The target is a histidine triad nucleotide-binding protein from Candidatus Terrybacteria.

Target sequence: MACLFCRIARKETDTEIIAEVSEAVAFRDIQPKAPIHILIVPRRHLSSLADTTARDRELLGTLLDFSREVAASLGLQDRGYKVAINVGRGGGQVIEHLHLHLLGGWQQGPGTLDV

Starting nanobody, numbered sequentially along the chain: QVKLEESGGGLVQAGRSLRLSCAASEHLSNFLTMGWFRQAPGKERESVAVIYFVGGSISYADSVKGRFTISRDNAKKTLYLQMNSLKPEDTAVYYCAAIKATYDAKRSWGQGTQVTVSS

Folding the sequences together gives this model.
Amino acid sequence: MACLFCRIARKETDTEIIAEVSEAVAFRDIQPKAPIHILIVPRRHLSSLADTTARDRELLGTLLDFSREVAASLGLQDRGYKVAINVGRGGGQVIEHLHLHLLGGWQQGPGTLDV
Amino acid sequence: QVKLEESGGGLVQAGRSLRLSCAASEHLSNFLTMGWFRQAPGKERESVAVIYFVGGSISYADSVKGRFTISRDNAKKTLYLQMNSLKPEDTAVYYCAAIKATYDAKRSWGQGTQVTVSS
Repeated sequence: MACLFCRIARKETDTEIIAEVSEAVAFRDIQPKAPIHILIVPRRHLSSLADTTARDRELLGTLLDFSREVAASLGLQDRGYKVAINVGRGGGQVIEHLHLHLLGGWQQGPGTLDV
Repeated sequence: QVKLEESGGGLVQAGRSLRLSCAASEHLSNFLTMGWFRQAPGKERESVAVIYFVGGSISYADSVKGRFTISRDNAKKTLYLQMNSLKPEDTAVYYCAAIKATYDAKRSWGQGTQVTVSS
């Protein structure tokens, strides 16, 4: 198993999964860039958003909906939060497995944010 | 702090059933997850069954699928594990565990209850 996020989604690592749907898992970023920083990761290995097609629309919708539910459970519904996707090296993507960043918990908003 | 108290363990013959209970000190809606873990002698603690409250999924270890059922009673703040068709390899200390719905919460553990399955 080469891909770290695939291994995490299969529960083959020590990473604590905090939320789960049939298509995806949620867990804390080990180097958070916000007071709350959760990664939303599909079980299926897609290298990036750029590698998705129209057949992946339902999965992409599920990932956004799951992000909303996780944010609500962590008390972010009224305070607000940011959902970001880094695409490719030029967009700051380091791990080549599609993932969404759920970021929040700031008192004054994110300011300038690199995820 | 969350307190979790397990009960229902004991000595039982293979093929029989046991039901474990875990009483929580607060309402179950306060958690992101609750579940059962076990640790057999000489082995690492392993996940047995976990409820993920966001999304509603339940995850079972492959070794217990079809034999064990996790459930809860919100009014009693209690998590259950129904263990049917018990095997000697199910012998372990069983722990209730939970993660509160706060970002920094670590997994909280109960004290454990011994289950011993004789052949």

All structures and outcomes described here are model predictions, and none comes from an experiment.

## L32M, I99V, A101P and Y103G

The starting nanobody is the first template, the design to beat. Its L32 rests on target I18 and its Y103 on target I36, while I99 grazes target E16 and I17, and A101 grazes target S73. What do L32M, I99V, A101P and Y103G do together?

The variant scores far below the template, and the model cannot place it reliably. Losing a ring and adding a proline may reshape CDR3, though no substitution can be singled out.

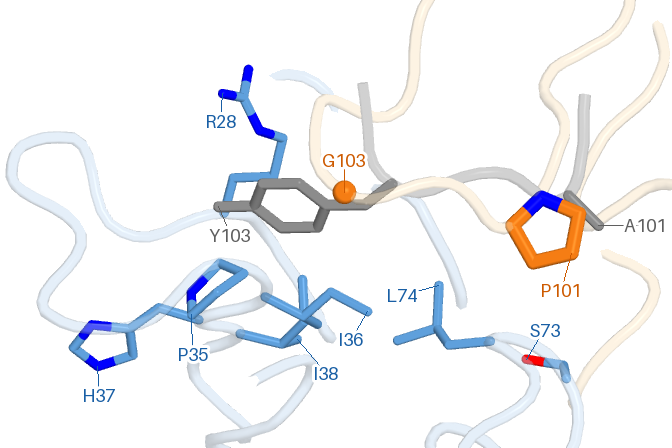
Y103G and A101P near target residues including R28, I36 and S73, with old side chains gray, new ones orange and the target blue. These views use one predicted model apiece and draw its polar contacts as dashes; a bond that most other predictions lack is treated as absent in the text.

## T33L, S59D, I99Q and Y103H

Binder T33 lies against target I18, and binder S59 hydrogen-bonds to target K11. How does the nanobody take T33L and S59D, along with I99Q and Y103H in CDR3?

It is much less likely to bind, by the model, and its position is uncertain. Aspartate could in principle pair with K11, but any such benefit fails to rescue this combination.

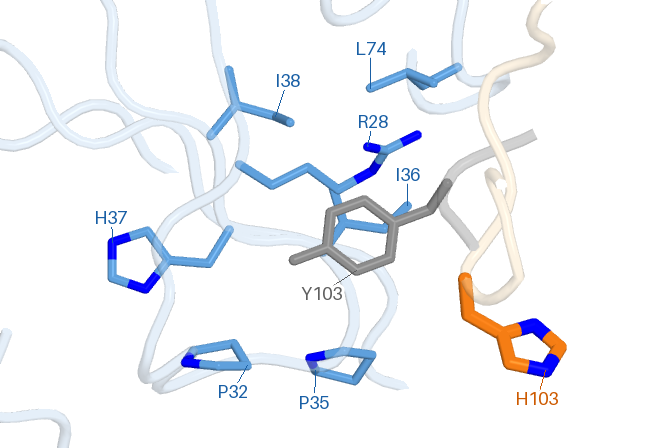
Y103H overlaid on the template's pose, near target P35, I36 and L74.

## Y52F, G56S, S59G and R107P

In the binder, Y52 covers target K11, I17, A19 and E20, G56 brushes E20, S59 bonds to K11, and R107 forms a salt bridge with E16. What follows from Y52F, G56S, S59G and R107P?

Predicted binding is far weaker, with no dependable pose. Two hydroxyls and a positive charge disappear at once, plausibly costing polar contacts.

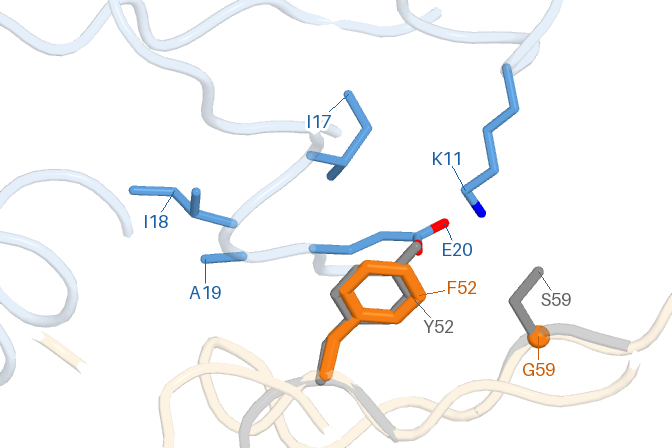
Y52F and S59G overlaid on the template's pose, beside target K11 and I17 through E20.

## Y52R and I99H

Y52R puts a flexible cation in place of the ring lying across target K11 and E20, and I99H alters a marginal contact with target E16 and I17. Does the exchange pay?

The variant is expected to be a much weaker binder, and no convincing complex emerges. Arginine may fit the tyrosine's surface poorly, but the histidine could also be responsible.

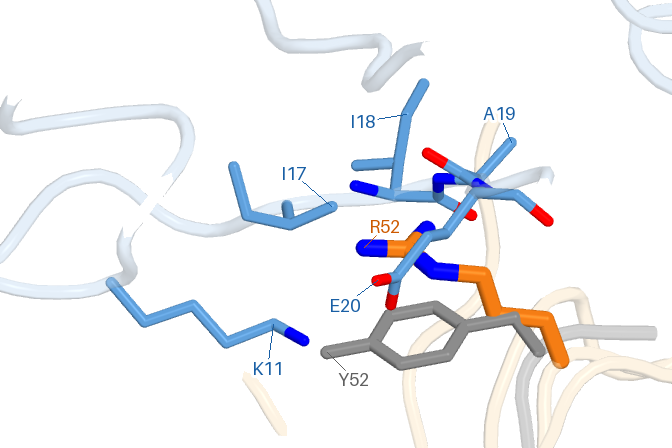
Y52R overlaid on the template's pose, with target K11, I17, A19 and E20.

## L32V, Y52D, S59E and Y103K

L32V shortens a side chain touching target I18. Y52D and S59E turn two neighbors of target K11 into acids, and Y103K brings lysine to target I36. How do these charges fare?

The set is expected to reduce affinity sharply, and the model settles on no arrangement. Charged groups are costly to bury, so they probably substitute badly for the two rings.

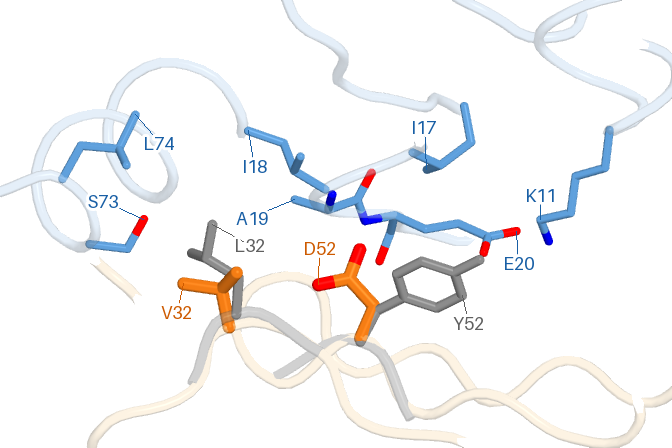
Y52D and L32V overlaid on the template's pose, near target K11, I18, E20 and L74.

## L32I and Y103W

What if the binder's contacts with target I18 and I36 stay hydrophobic, through L32I and Y103W?

This variant scores below the template. Binder I32 moves to target S73 and L74, while W103 touches P35 and I36 and makes a backbone hydrogen bond with L74. Binder Y52 trades target K11 for I18. The altered shapes seem to shift the nanobody into a less favorable fit.

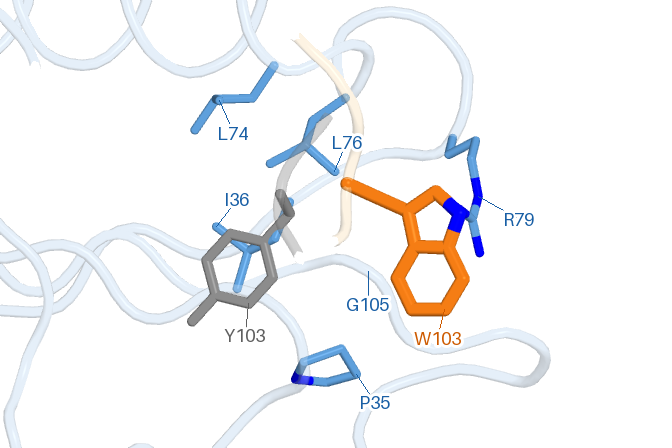
Y103W with target P35, I36 and L74, the old binder overlaid on the new pose.

## Y103F and A105M

Y103F removes the hydroxyl from the ring on target I36. A105M lengthens a binder residue whose backbone hydrogen-bonds to target R28. What is the effect?

Predicted binding is stronger, and this variant becomes the template. Binder F103 now reaches target I36, L76, R79 and G105. Binder M105 keeps the backbone bond and nestles against I18, R28, I38 and L74, while binder D104 gains its own backbone bond to R28. The pair probably fills a largely hydrophobic patch more completely, although their shares cannot be separated.

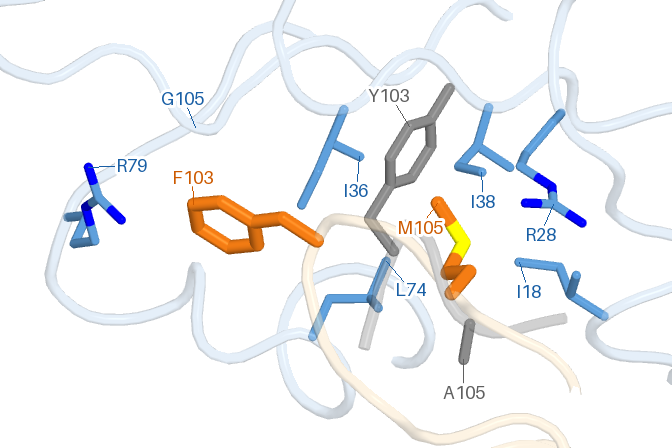
Y103F and A105M among target I18, R28, I36, I38, L74, R79 and G105.

## R107F

Binder R107 both leans on target E16 and pairs with its charge. Can the ring introduced by R107F do the same job?

By the model, the variant is far less likely to bind. F107 still touches E16, but the salt bridge is gone, and binder T33 swaps its packing on target I18 for a hydrogen bond to that residue's backbone. Charge pairing appears to matter more here than contact alone.

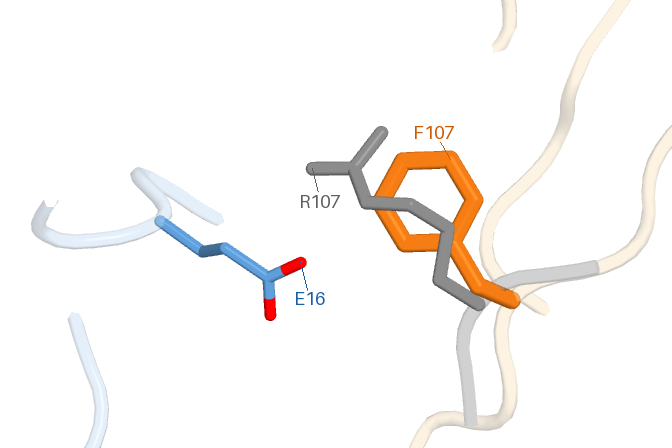
R107F beside target E16.

## Y52H, I99M, F103Y and R107F

In this template, I99 sits against target E16 alongside R107, Y52 still spans target K11 to E20, and F103 occupies the patch around target I36. What comes of combining Y52H, I99M, F103Y and R107F?

The result scores far below the template and lacks a trustworthy pose. R107F was very costly alone, so this says little about the other substitutions.

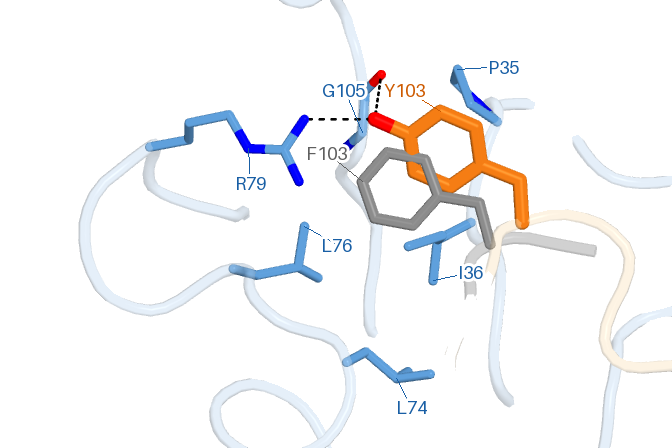
F103Y near target I36, L76, R79 and G105.

## I99R and M105Q

I99R offers a positive charge where isoleucine meets target E16. M105Q puts an amide where methionine meets target I18, R28, I38 and L74. Do these polar side chains suit their surroundings?

Predicted binding is much weaker, and the placement becomes unreliable. Glutamine may be poorly accommodated among aliphatic residues, or arginine may be too long for position 99.

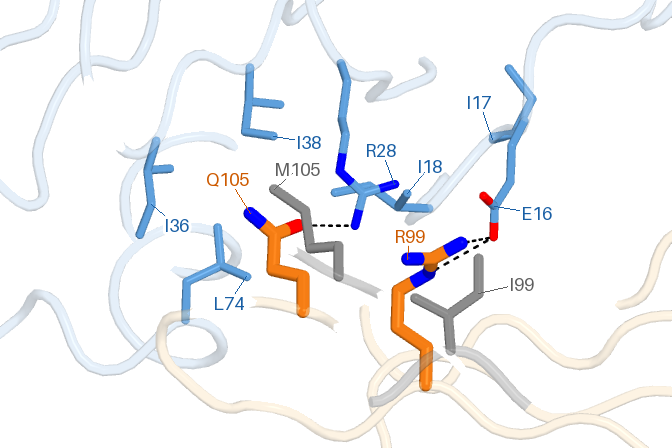
M105Q and I99R with target E16, I18, R28, I38 and L74.

## L28F, F31L, V54I and G55S

Binder L28 and F31 have no lasting contact with the target. V54 touches target A19, F66, E69 and V70 and shares a backbone hydrogen bond with E20, while G55 skims E20 and V21. Where do L28F, F31L, V54I and G55S lead?

Together they are expected to enhance affinity, and all four enter the template. Binder I54 lies along the target helix at E69, V70 and S73, giving up valine's other contacts. S55 hydrogen-bonds to the E20 backbone and touches V21, and binder S57 settles against E20. Binder L32 loses a contact with target L74. A better CDR2 fit is a plausible cause, though F28 and L31, still without steady contacts, might help indirectly.

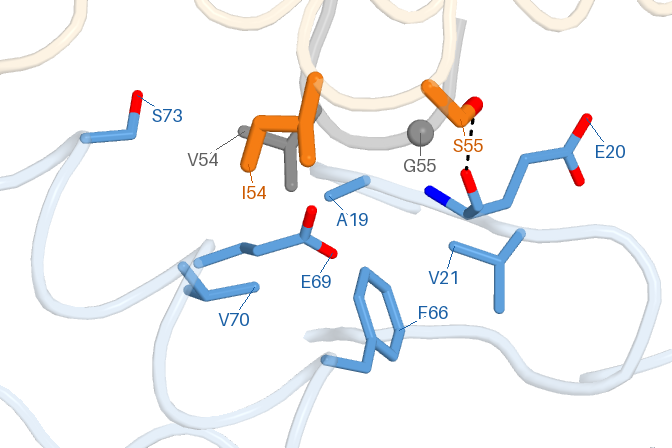
V54I and G55S near target A19, E20, V21, E69, V70 and S73.

## I99P

Binder I99 rests against target E16 at the start of CDR3. What does I99P do on its own?

The variant is expected to be a far weaker binder, and the model cannot dock it with confidence. Proline removes a backbone NH and restricts the chain, which may disturb the base of the loop.

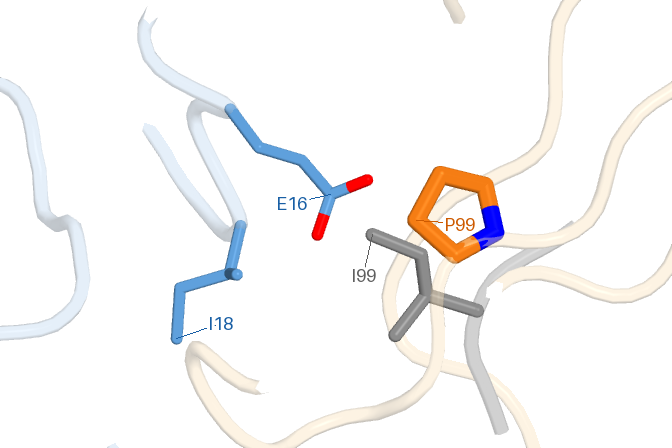
I99P overlaid on the template's pose, near target E16 and I18.

## D104E

Binder D104 hydrogen-bonds through its backbone to target R28. Does the longer acid of D104E make a difference?

Predicted binding is essentially unchanged, so the template keeps D104. E104 makes the same backbone bond, which probably explains why the extra length matters so little.

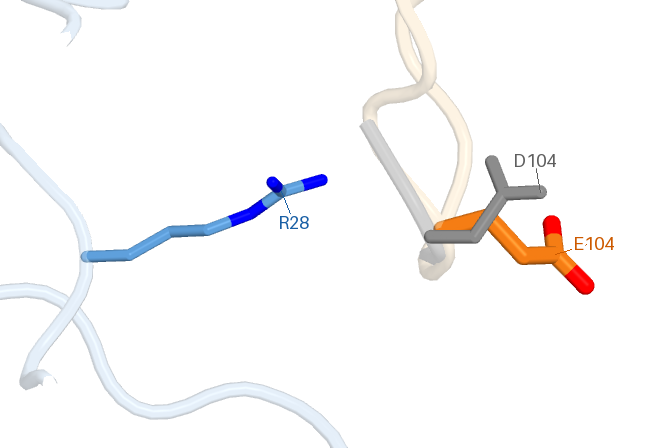
D104E next to target R28.

## Y52S and T102S

Y52S keeps a hydroxyl but removes the ring covering target K11, I17, A19 and E20. T102S trims a binder residue that only brushes target L74. How does the pair perform?

It scores far below the template, without a credible pose. The ring is the likelier loss given its broad contact, although T102S is never tested alone.

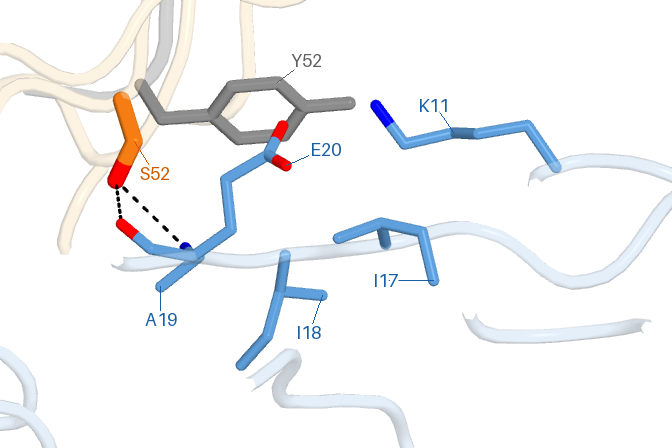
Y52S with target K11 and I17 through E20.

## K100P

Binder K100, in CDR3, makes no persistent contact with the target. What happens when K100P places a proline there?

The variant is more likely to bind, by the model, and takes over as the template. P100 has no steady contact either, so contacts do not explain the gain. Proline may hold the loop in a useful shape here, unlike at neighboring position 99.

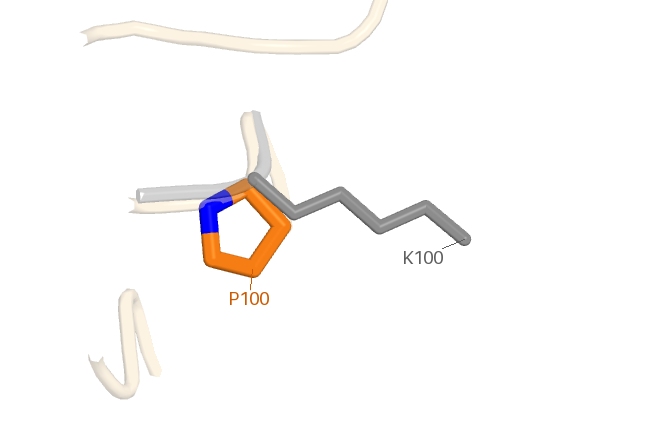
K100P, with no target residue close enough to be drawn.

## D104G

The hydrogen bond from binder D104 to target R28 uses the backbone. Can D104G dispense with the side chain?

The substitution is expected to reduce affinity greatly. G104 only grazes R28, and binder S57 loses its packing against target E20. Since glutamate is tolerated, glycine may leave the loop too flexible, or the negative charge may help near R28.

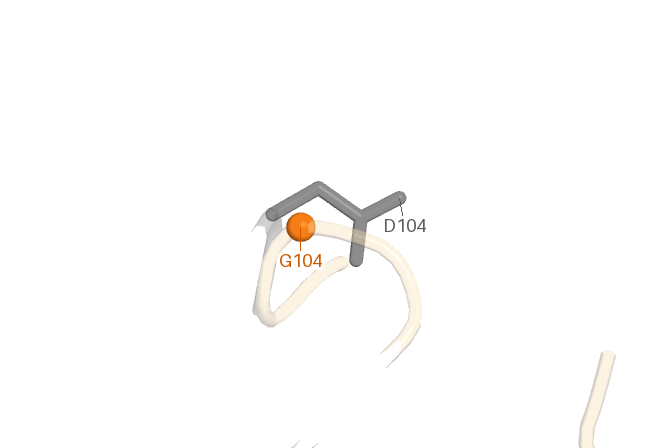
D104G, shown without target residues because none is near enough.

## I54N and S55Y

Binder I54 lies on target E69, V70 and S73, while S55 bonds to the E20 backbone and touches V21. What do I54N and S55Y bring?

Predicted binding is far weaker. N54 leaves the helix for target A19 and the E20 backbone, and Y55 contacts V21 and E69, hydrogen-bonding to the latter. Binder L32 regains target L74, but S57 loses its packing on E20. The new bonds apparently cannot replace the fit of a branched hydrophobic residue beside a small polar one.

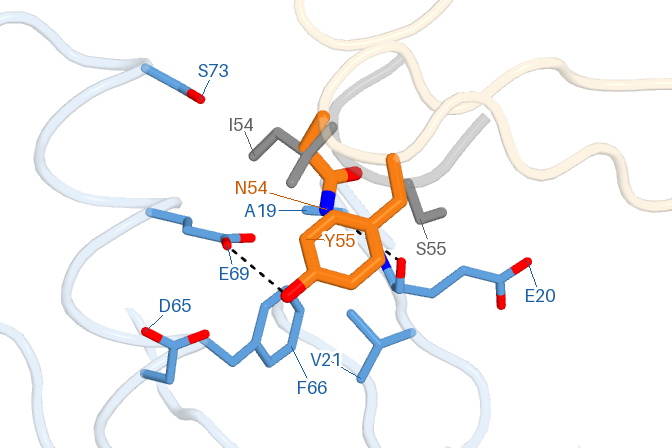
I54N and S55Y among target A19, E20, V21, E69 and S73.

## What the target asks of a binder

The best design carries L28F, F31L, V54I, G55S, K100P, Y103F and A105M. It scores far above the starting nanobody, and its predicted interface is confident.

Final sequence: QVKLEESGGGLVQAGRSLRLSCAASEHFSNLLTMGWFRQAPGKERESVAVIYFISGSISYADSVKGRFTISRDNAKKTLYLQMNSLKPEDTAVYYCAAIPATFDMKRSWGQGTQVTVSS

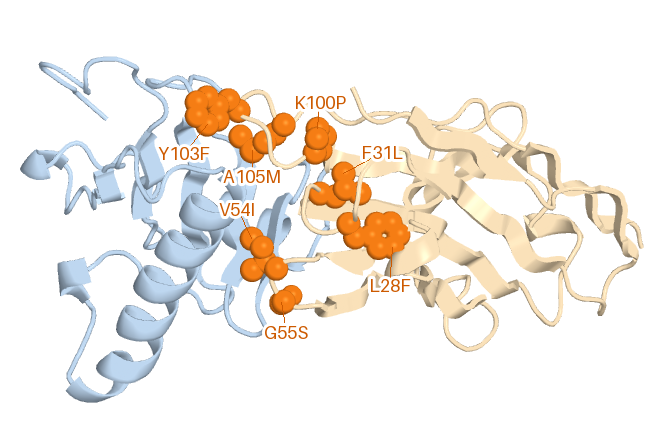
The whole final complex, with the target pale blue, the binder pale orange and side chains that differ from the start as orange spheres.

In CDR3, the predictions favor hydrophobic F103 and M105 on the target patch around I36, I38, L74 and L76. They also favor an acid at binder position 104, whose backbone bonds to target R28, arginine at 107 to pair with target E16, isoleucine at 99 and proline at 100.

In CDR2, they favor Y52 across target K11, I17, A19 and E20, a branched hydrophobic residue at 54 against the helix around V70, and serines at 55 and 57 to hydrogen-bond with E20. In CDR1, L32 and T33 remain on target I18. Every variant replacing Y52 scores far lower, though always with other substitutions present.

The clearest things to avoid, each costly on its own in the predictions, are proline at 99, glycine at 104 and phenylalanine in place of the charge at 107. Combined substitutions also argue, less firmly, against polar replacements at 54, 103 and 105.